Our target was valine–tRNA ligase from Gammaproteobacteria, possibly just one domain of it: MADLIDKEAELARLAKEVAKLDKDISLAEGKLNNPKFTDKAPAEIIAKEQEKLAQAQQAKEKLLQHKVRIETL

We began with this antibody Fv: VH: EVKLVESGGGLVQPGGSLKLSCATSGFSFKYTWMYWVRQNSEKRLEWVAFILGYGGNAFYADIVKGRFTISRDNAKNTLYLQMSRLKSEDTAMYYCTRQQLVRSPSGKLVPIFADWGQGTLVTVSA VL: DIQMTQTTSSLSASLGDRVTISCRASQDIKNWLNWYQQKPDGTVKLLIFYASELHSGVPSRFSGSGSGTDYSLTISNLEQEDIATYFCQQIVRIRFTFGGGTKLEIL

The predicted pose of the binder on its target:
């Protein structure tokens, strides 16, 4: 079963996905850490950014867990 | 099952310091926005400080800015409030609570505070 | 800053009664309002979110209504366990604020 997985190709694919999520995380954090945004934006807009951030963080965590499993094959 | 347990309250003189703790379990603490909310003797509730998830920034009510510091230890699932230069106005029950986002039937994403600890009492008195 | 006012600080009612608790905002909050119950022992529970939505596990005898600046929490068929203080909270801004609370006693 492990022999059917191209380990290096899968790790490269995961690295690209994590990099996209890191960019999403950085953008959402930038908005949420800016008092000009948080003091002026409606609660609805802030909640949407918070949801984006949480989803990206959780997706990244799952990808990193998968990466660890692949690395140990 | 979510648990939030505050500790570290007590009697302190004006100008003194205290550090509050909130031990948590039953949810993904590191991704959760965490709050300190206090209730004074007139029963008025006010948020004091909150801290964004993961390595996020802290926010403070104007009345405590520069005197209080909120922090989190994600490895221990614990929230802290360092209080310095305490005043009699800071006398209150201090609650730890977490923010959740829930979706209304109309699709609105709404912040709620459904889980609160039992509180820890801080009394600032000469 | 958005001020939340609960004009009635205390009210008394009998078991089985219907009571209404009012909350007024200093500006239009567009239903961005939650209701909380605080038991005498200090335990805080969420009852209603977004002005009218019943939180999971909350008895259906609780309901919320209102719009704009004027909001209400209604408790139908009052029970002994409803002895508590009730708070409204605006969440239209990240710097949320609470009303002063309405203490409910049962005679």
């Amino acid at each position: 079963m492990a022999d059917l997985i191209d380990k290096e190709a899968e790790l490269a694919r995961l690295a690209k996905e994590v990099a996209k999520l890191d960019k999403d995380i950085s953008l959402a954090e930038g908005k949420l850490n800016n008092p000009k945004f948080t003091d002026k934006a409606p609660a609805e807009i802030i909640a949407k950014e918070q949801e984006k951030l949480a989803q990206a963080q959780q997706a990244k965590e799952k990808l990193l867990q998968h990466k660890v499993r692949i690395e140990t094959l | 099952e979510v648990k939030l347990v505050e500790s570290g309250g007590g009697l302190v003189q004006p100008g003194g310091s205290l550090k509050l703790s909130c031990a948590t379990s039953g949810f993904s603490f590191k991704y959760t926005w965490m709050y300190w909310v206090r209730q004074n003797s007139e029963k008025r509730l006010e948020w004091v400080a909150f801290i964004l998830g993961y390595g996020g920034n802290a926010f403070y009510a104007d009345i405590v800015k520069g005197r209080f510091t909120i922090s989190r230890d994600n490895a221990k699932n614990t929230l802290y409030l360092q209080m310095s230069r305490l005043k009699s106005e800071d006398t209150a029950m201090y609650y730890c609570t977490r923010q959740q986002l829930v979706r209304s039937p109309s699709g609105k994403l709404v912040p709620i505070f459904a889980d609160w600890g039992q509180g820890t009492l801080v009394t600032v008195s000469a | 800053d958005i001020q939340m006012t609960q004009t009635t600080s205390s009210l008394s009612a009998s078991l089985g009664d219907r009571v209404t608790i009012s909350c007024r905002a200093s500006q239009d909050i567009k239903n961005w309002l939650n209701w909380y119950q605080q038991k005498p022992d200090g335990t805080v529970k969420l009852l209603i979110f977004y002005a009218s939505e019943l939180h999971s596990g909350v008895p259906s005898r609780f309901s919320g209504s209102g719009s704009g600046t004027d909001y209400s929490l209604t408790i139908s068929n009052l029970e002994q366990e409803d002895i508590a203080t009730y708070f409204c909270q605006q969440i239209v801004r990240i710097r949320f604020t609470f009303g002063g609370g309405t203490k409910l006693e049962i005679l």

The site was mostly helical, running from Leu32 to Glu61 of the target. The antibody packed against Leu32, Ile46 and Ala47 and formed salt bridges with Asp39, Glu44, Glu51 and Glu61. Antibody residues carry VH or VL and are numbered sequentially along each chain; unmarked residues are the target's. All structures and binding effects here were computed, not measured, and may be mistaken. Each mutant was compared with its parent, the best design up to then.

We first saw VH asparagine 57 changed to arginine, VH lysine 108 to histidine and VL valine 92 to alanine. The old residues had, respectively, packed on Asn33, formed a salt bridge with Glu44 and made a backbone hydrogen bond to Ala43. Predicted binding was stronger, and this mutant became the parent. The long arginine reached Pro35 and hydrogen-bonded to Asn33 and Thr38, the histidine hydrogen-bonded to Glu44, and the alanine kept the backbone bond. The added reach may have helped, though no mutation was isolated.

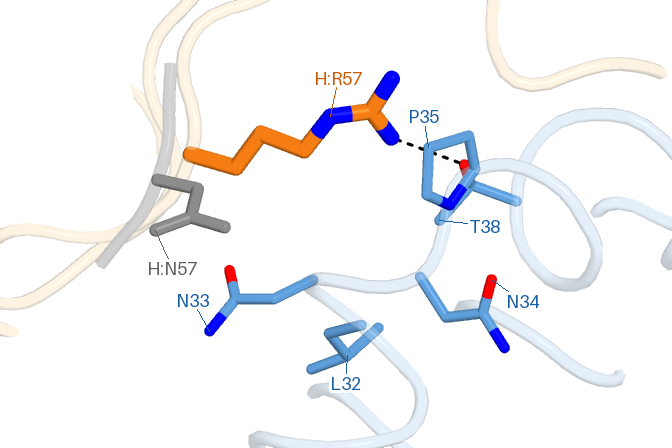
VH asparagine 57 (old side chain, gray) to arginine (new, orange), with the target's Asn33, Pro35 and Thr38 in blue. Each close-up shows one of several predicted models, with close polar atoms joined by dashes; the text goes by what most predictions agree on, which may be fewer bonds.

Next, VH leucine 101 went to glycine, VH leucine 109 to glutamate and VL arginine 93 to tyrosine. Both leucines had rested on Ala47, while the arginine had grazed Pro42 and Ala43. This mutant was far inferior by the score. No reliable pose emerged, perhaps because nonpolar packing was removed and a negative charge placed near Glu51.

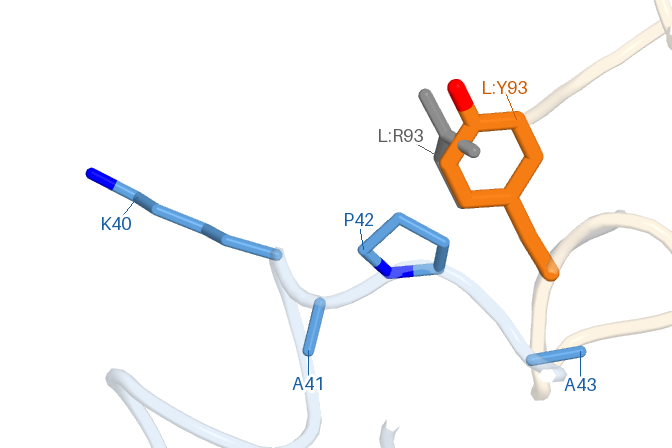
VL arginine 93 to tyrosine, beside the target's Pro42 and Ala43.

Another mutant returned VH arginine 57 to asparagine and took VL tryptophan 32 to tyrosine and VL arginine 93 to serine. These had contacted the Asn33 region, Glu44 and, lightly, Pro42 and Ala43. Predicted binding was much weaker. The asparagine missed Pro35 and Thr38, and the tyrosine and serine only brushed the target, so several losses probably added up.

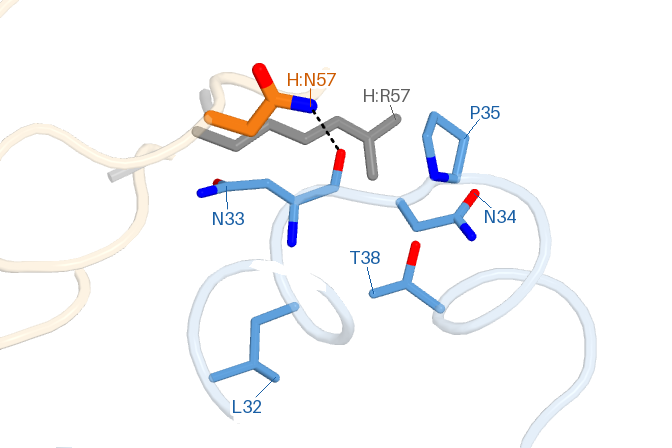
VH arginine 57 to asparagine, with the target's Asn33, Pro35 and Thr38.

Then came VH tyrosine 31 to phenylalanine, VH tyrosine 54 to asparagine and VH leucine 101 to phenylalanine. The first had hydrogen-bonded to Glu61, the second had skimmed Glu29 and Gln57, and the leucine had covered Ala47 and Gln50. By the score, the result was inferior. Both phenylalanines still packed, and the asparagine bonded to Glu29, but losing the hydroxyl that reached Glu61 may have outweighed that.

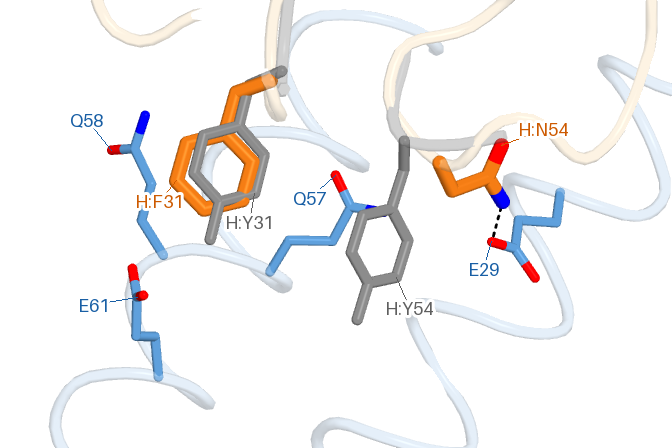
VH tyrosine 31 to phenylalanine and VH tyrosine 54 to asparagine, near the target's Glu29, Gln57 and Glu61.

VH tyrosine 31 to alanine was combined with VH tryptophan 33 to valine and VH histidine 108 to phenylalanine. The tyrosine had spanned Gln57, Gln58 and Glu61, the tryptophan Leu32, Ile46 and Gln50, and the histidine had bonded to Glu44. Predicted binding fell sharply. The pose shifted, both small residues lost steady contact, and the phenylalanine merely packed on Glu44. The two large rings had plausibly helped seat the antibody.

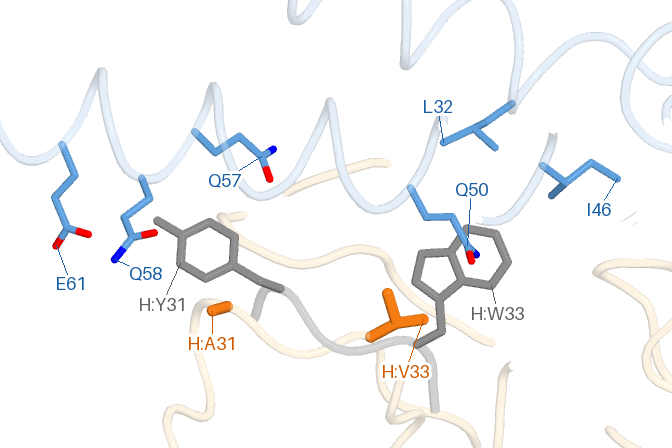
VH tryptophan 33 to valine and VH tyrosine 31 to alanine, with the target's Leu32, Ile46, Gln50 and Glu61.

The next mutations were VH leucine 52 to valine, VL tryptophan 32 to asparagine and VL alanine 92 to isoleucine, at residues touching Leu32, Glu44 and the Ala43 backbone. The mutant scored as inferior. The isoleucine preserved the backbone bond, but the valine and asparagine made no lasting contact, presumably being too short.

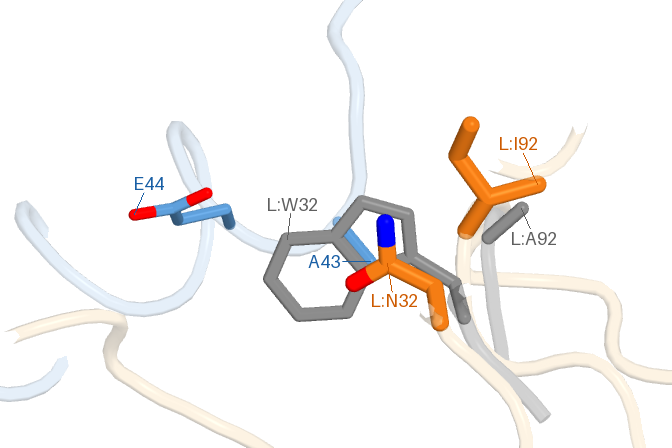
VL alanine 92 to isoleucine and VL tryptophan 32 to asparagine, beside the target's Ala43 and Glu44.

VH leucine 101, which lay against Ala47 and Gln50, was then changed alone to tyrosine. Predicted binding was far weaker, and no dependable pose was found. Phenylalanine had still docked here, so the extra hydroxyl may have been hard to fit or to bury.

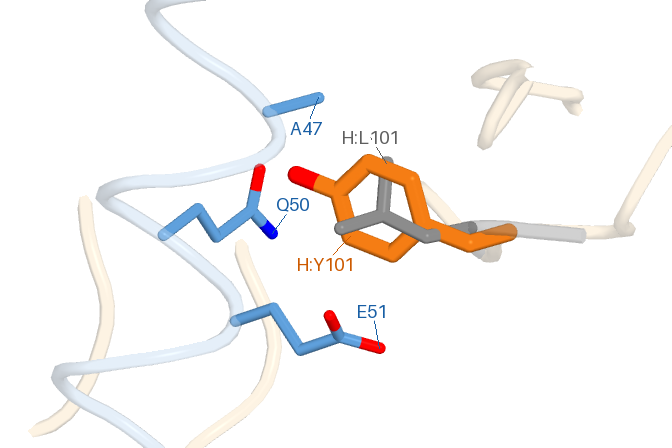
VH leucine 101 to tyrosine, laid onto the parent's pose by the target's Ala47, Gln50 and Glu51.

We then had VH tryptophan 33 to tyrosine, VH leucine 52 to tyrosine and VL isoleucine 94 to alanine. Together the old residues had covered Leu32, Thr38, Ile46 and Gln50. The score placed this mutant far below its parent. With no trustworthy pose, we could only suspect that reshaping so much nonpolar surface spoiled the fit.

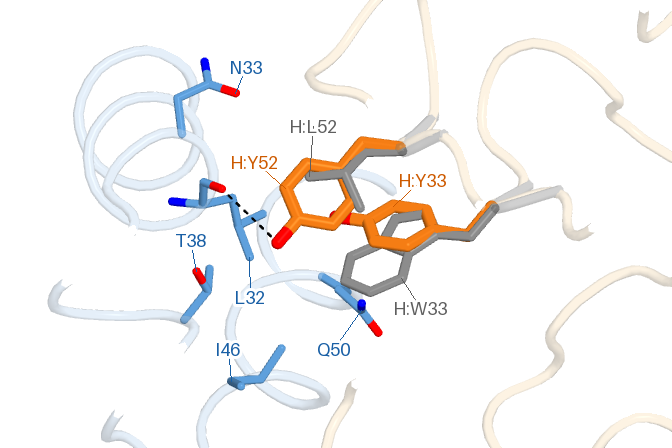
VH tryptophan 33 and VH leucine 52, each changed to tyrosine, with the target's Leu32, Ile46 and Gln50.

VH glycine 53, which had no steady contact, went to glutamine on its own. This mutant was superior by the score and took over as parent. The glutamine packed on the target's Leu53, apparently filling unused space. Elsewhere, VH Arg57 moved a hydrogen bond to the Leu32 backbone, VH Leu109 gained Lys48, and VH Leu52 left Leu32.

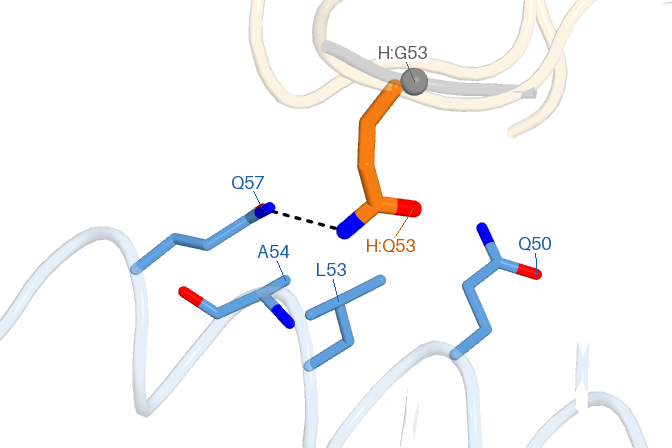
VH glycine 53 to glutamine, near the target's Gln50, Leu53 and Gln57.

The following mutant took VH phenylalanine 59 to isoleucine, VH histidine 108 to arginine and VL arginine 93 to glutamine. These had packed on Thr38, bonded to Glu44 and grazed Ala41 through Ala43. Predicted binding was essentially unchanged, so the parent stayed. The new arginine formed a salt bridge with Glu44, perhaps offsetting the contacts lost at the other two positions.

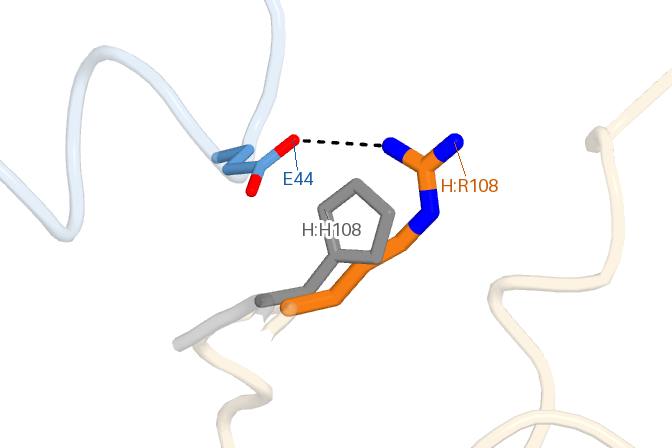
VH histidine 108 to arginine, facing the target's Glu44.

VH arginine 57 to asparagine appeared again, with VH leucine 109 to valine and VL alanine 92 to valine. The arginine had stretched from Leu32 to Thr38, the leucine had touched Ala47, Lys48 and Glu51, and the alanine had bonded to Ala43. Predicted binding weakened. The backbone bond survived, but VH Val109 lost Lys48 and the asparagine held only Asn33, again suggesting that reach mattered.

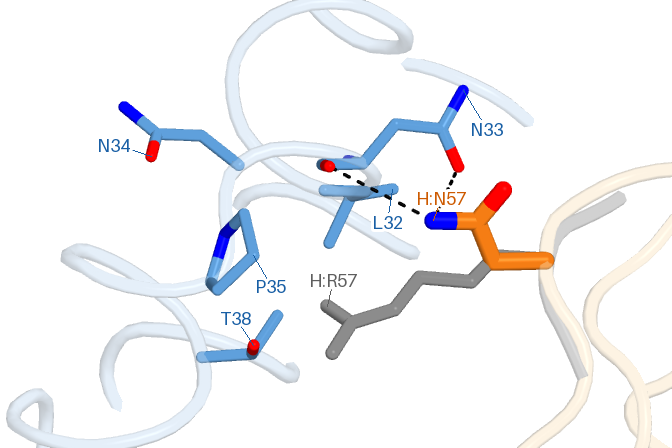
VH arginine 57 to asparagine, with the target's Leu32, Asn33, Pro35 and Thr38.

Next were VH tyrosine 54 to leucine, VL isoleucine 91 to tyrosine and VL isoleucine 94 to valine, where the old residues met Gln57, Ala43 (faintly) and Ile46. The score hardly moved, and the parent was retained. Each replacement kept its contact, with the valine also touching Thr38, which likely explained the tolerance.

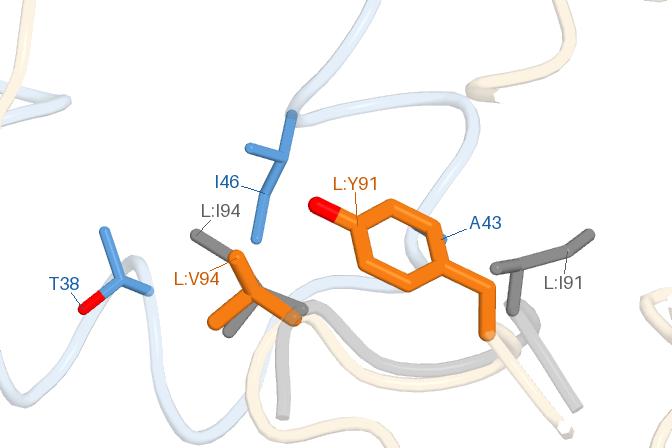
VL isoleucine 94 to valine and VL isoleucine 91 to tyrosine, by the target's Thr38, Ala43 and Ile46.

VH leucine 109, packed on Ala47, Lys48 and Glu51, was changed alone to glycine. Predicted binding stayed about level, leaving the parent in place. The glycine scarcely reached the target, but VH Leu101 picked up Glu51 and may have compensated. A side chain could evidently touch several residues and still be dispensable.

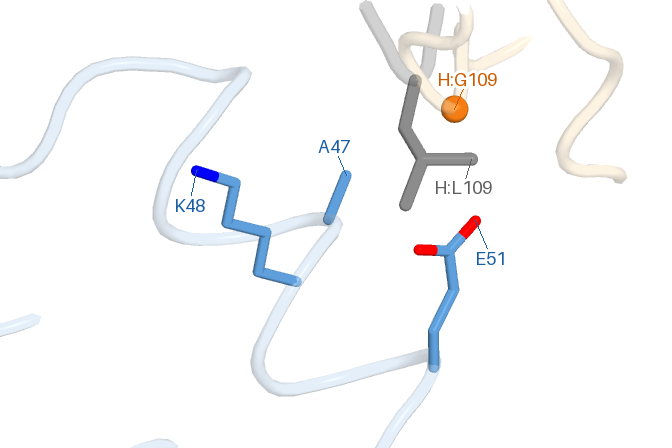
VH leucine 109 to glycine, over the target's Ala47, Lys48 and Glu51.

Then VH glutamine 53 went to glycine, VH arginine 57 to asparagine and VL isoleucine 91 to proline. They had contacted Leu53, the stretch from Leu32 to Thr38 and, marginally, Ala43. This combination was inferior by the score. The proline still brushed Ala43, so the likelier cost was losing Leu53, Pro35 and the hydrogen bond to Thr38.

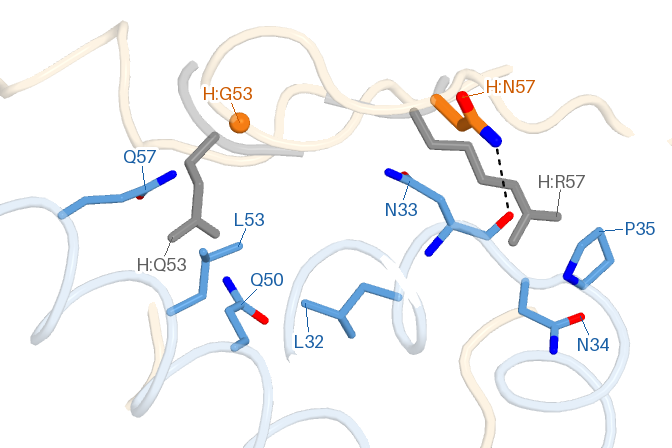
VH arginine 57 to asparagine and VH glutamine 53 to glycine, with the target's Asn33, Pro35 and Leu53.

Another mutant carried VH glutamine 100 to glutamate, VH isoleucine 112 to leucine and VL tryptophan 32 to phenylalanine. Only the tryptophan had steadily touched the target, at Glu44. Predicted binding strengthened, making this the new parent. The phenylalanine kept Glu44, and the other two remained out of contact. New hydrogen bonds linked VH Gln53 to the Gln50 backbone, VH Leu109 to Glu44, and VL Arg93 to the Lys40 backbone. The loops may have settled differently, but the responsible mutation was unclear.

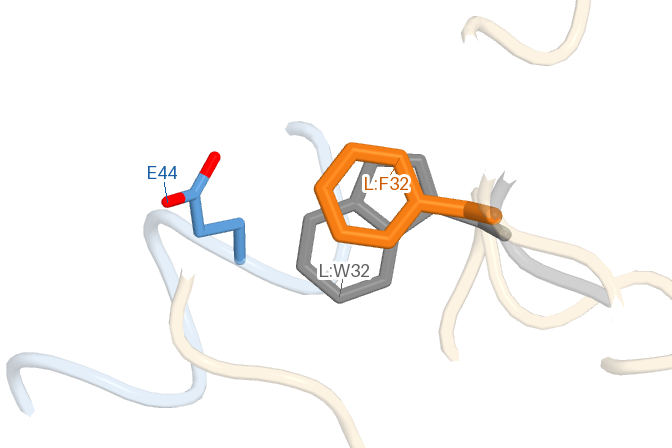
VL tryptophan 32 to phenylalanine, against the target's Glu44.

VL phenylalanine 32 to valine came with VL alanine 92 to valine and VL arginine 93 to glycine. The old residues had packed on Glu44, bonded to Ala43 and bonded to the backbone of Asp39 through Ala41. By the score it was roughly a tie, and the parent remained. The Ala43 bond persisted, while the Glu44 packing and the arginine's bonds vanished. The contacts did not readily explain so small an effect.

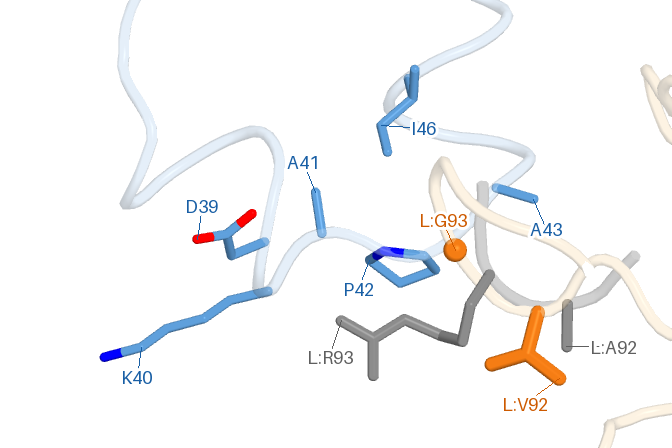
VL arginine 93 to glycine and VL alanine 92 to valine, along the target's Asp39 through Ala43.

VL isoleucine 94, which sat on Ala43 and Ile46, was changed alone to histidine. Predicted binding was weaker. The histidine kept only Ile46, and VH Arg57 lost its bonds to Leu32 and Thr38. A polar ring probably suited this nonpolar patch less well than isoleucine or valine.

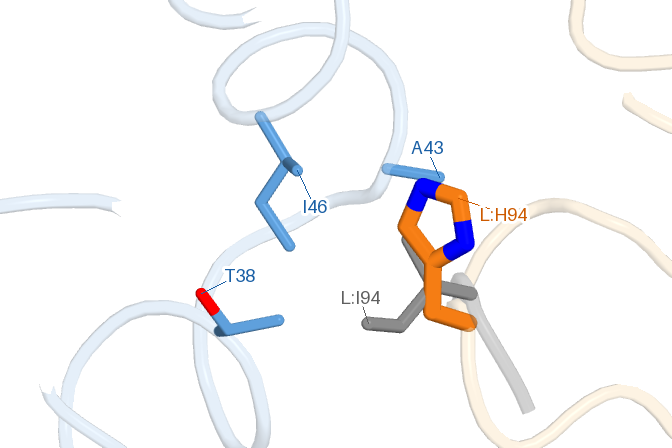
VL isoleucine 94 to histidine, with the target's Thr38, Ala43 and Ile46.

VH glutamine 53, which packed on Leu53 and bonded to the Gln50 backbone, went to threonine. The mutant proved inferior by the score. Threonine only grazed Leu53 and Gln57, and like glycine it seemed too short to do glutamine's work.

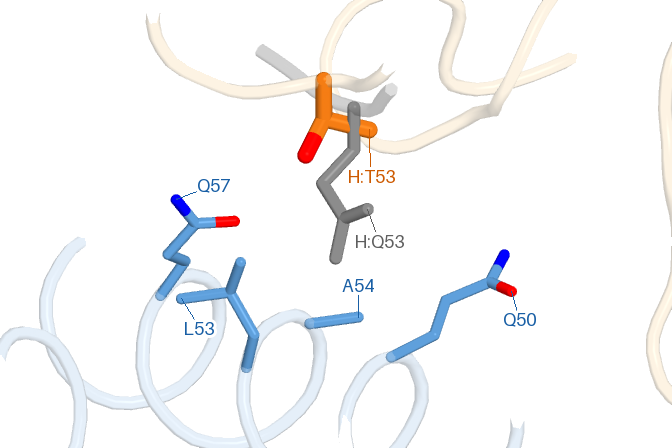
VH glutamine 53 to threonine, near the target's Gln50, Leu53 and Gln57.

The best design thus carried VH Gln53, Arg57, Glu100, His108 and Leu112, with VL Phe32 and Ala92. It had a confidently modelled interface and was far superior to the start by the score: VH: EVKLVESGGGLVQPGGSLKLSCATSGFSFKYTWMYWVRQNSEKRLEWVAFILQYGGRAFYADIVKGRFTISRDNAKNTLYLQMSRLKSEDTAMYYCTRQELVRSPSGHLVPLFADWGQGTLVTVSA VL: DIQMTQTTSSLSASLGDRVTISCRASQDIKNFLNWYQQKPDGTVKLLIFYASELHSGVPSRFSGSGSGTDYSLTISNLEQEDIATYFCQQIARIRFTFGGGTKLEIL

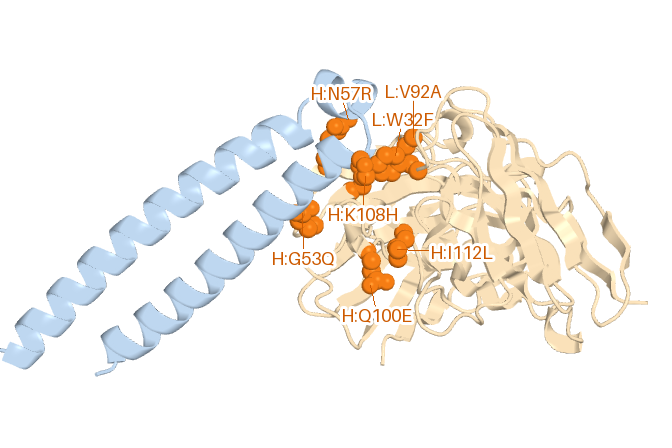
The final complex, with the target pale blue, the antibody pale orange and the side chains that differ from the start as orange spheres.

So what did this target want? The predictions favored long side chains able to both pack and hydrogen-bond: glutamine at VH 53 for Gln50 and Leu53, and arginine at VH 57 for Leu32 through Thr38. They favored nonpolar packing in the middle, with VH Leu101 on Ala47, VH Trp33 on Ile46 and Gln50, and isoleucine or valine at VL 94 on Ile46. The glutamates were met by hydrogen-bond donors or positive charges: VH Lys30 and Tyr31 at Glu61, VH Arg103 at Glu51, and histidine or arginine at VH 108 for Glu44. VL 92 bonded through its backbone with every side chain tried, and VH 109 could do without one.

The clearest things to avoid, by these predictions, were tyrosine at VH 101, histidine at VL 94 and a short residue at VH 53. Shrinking VH 31, 33 or 57 also looked unfavorable, although those mutations were only ever seen alongside others.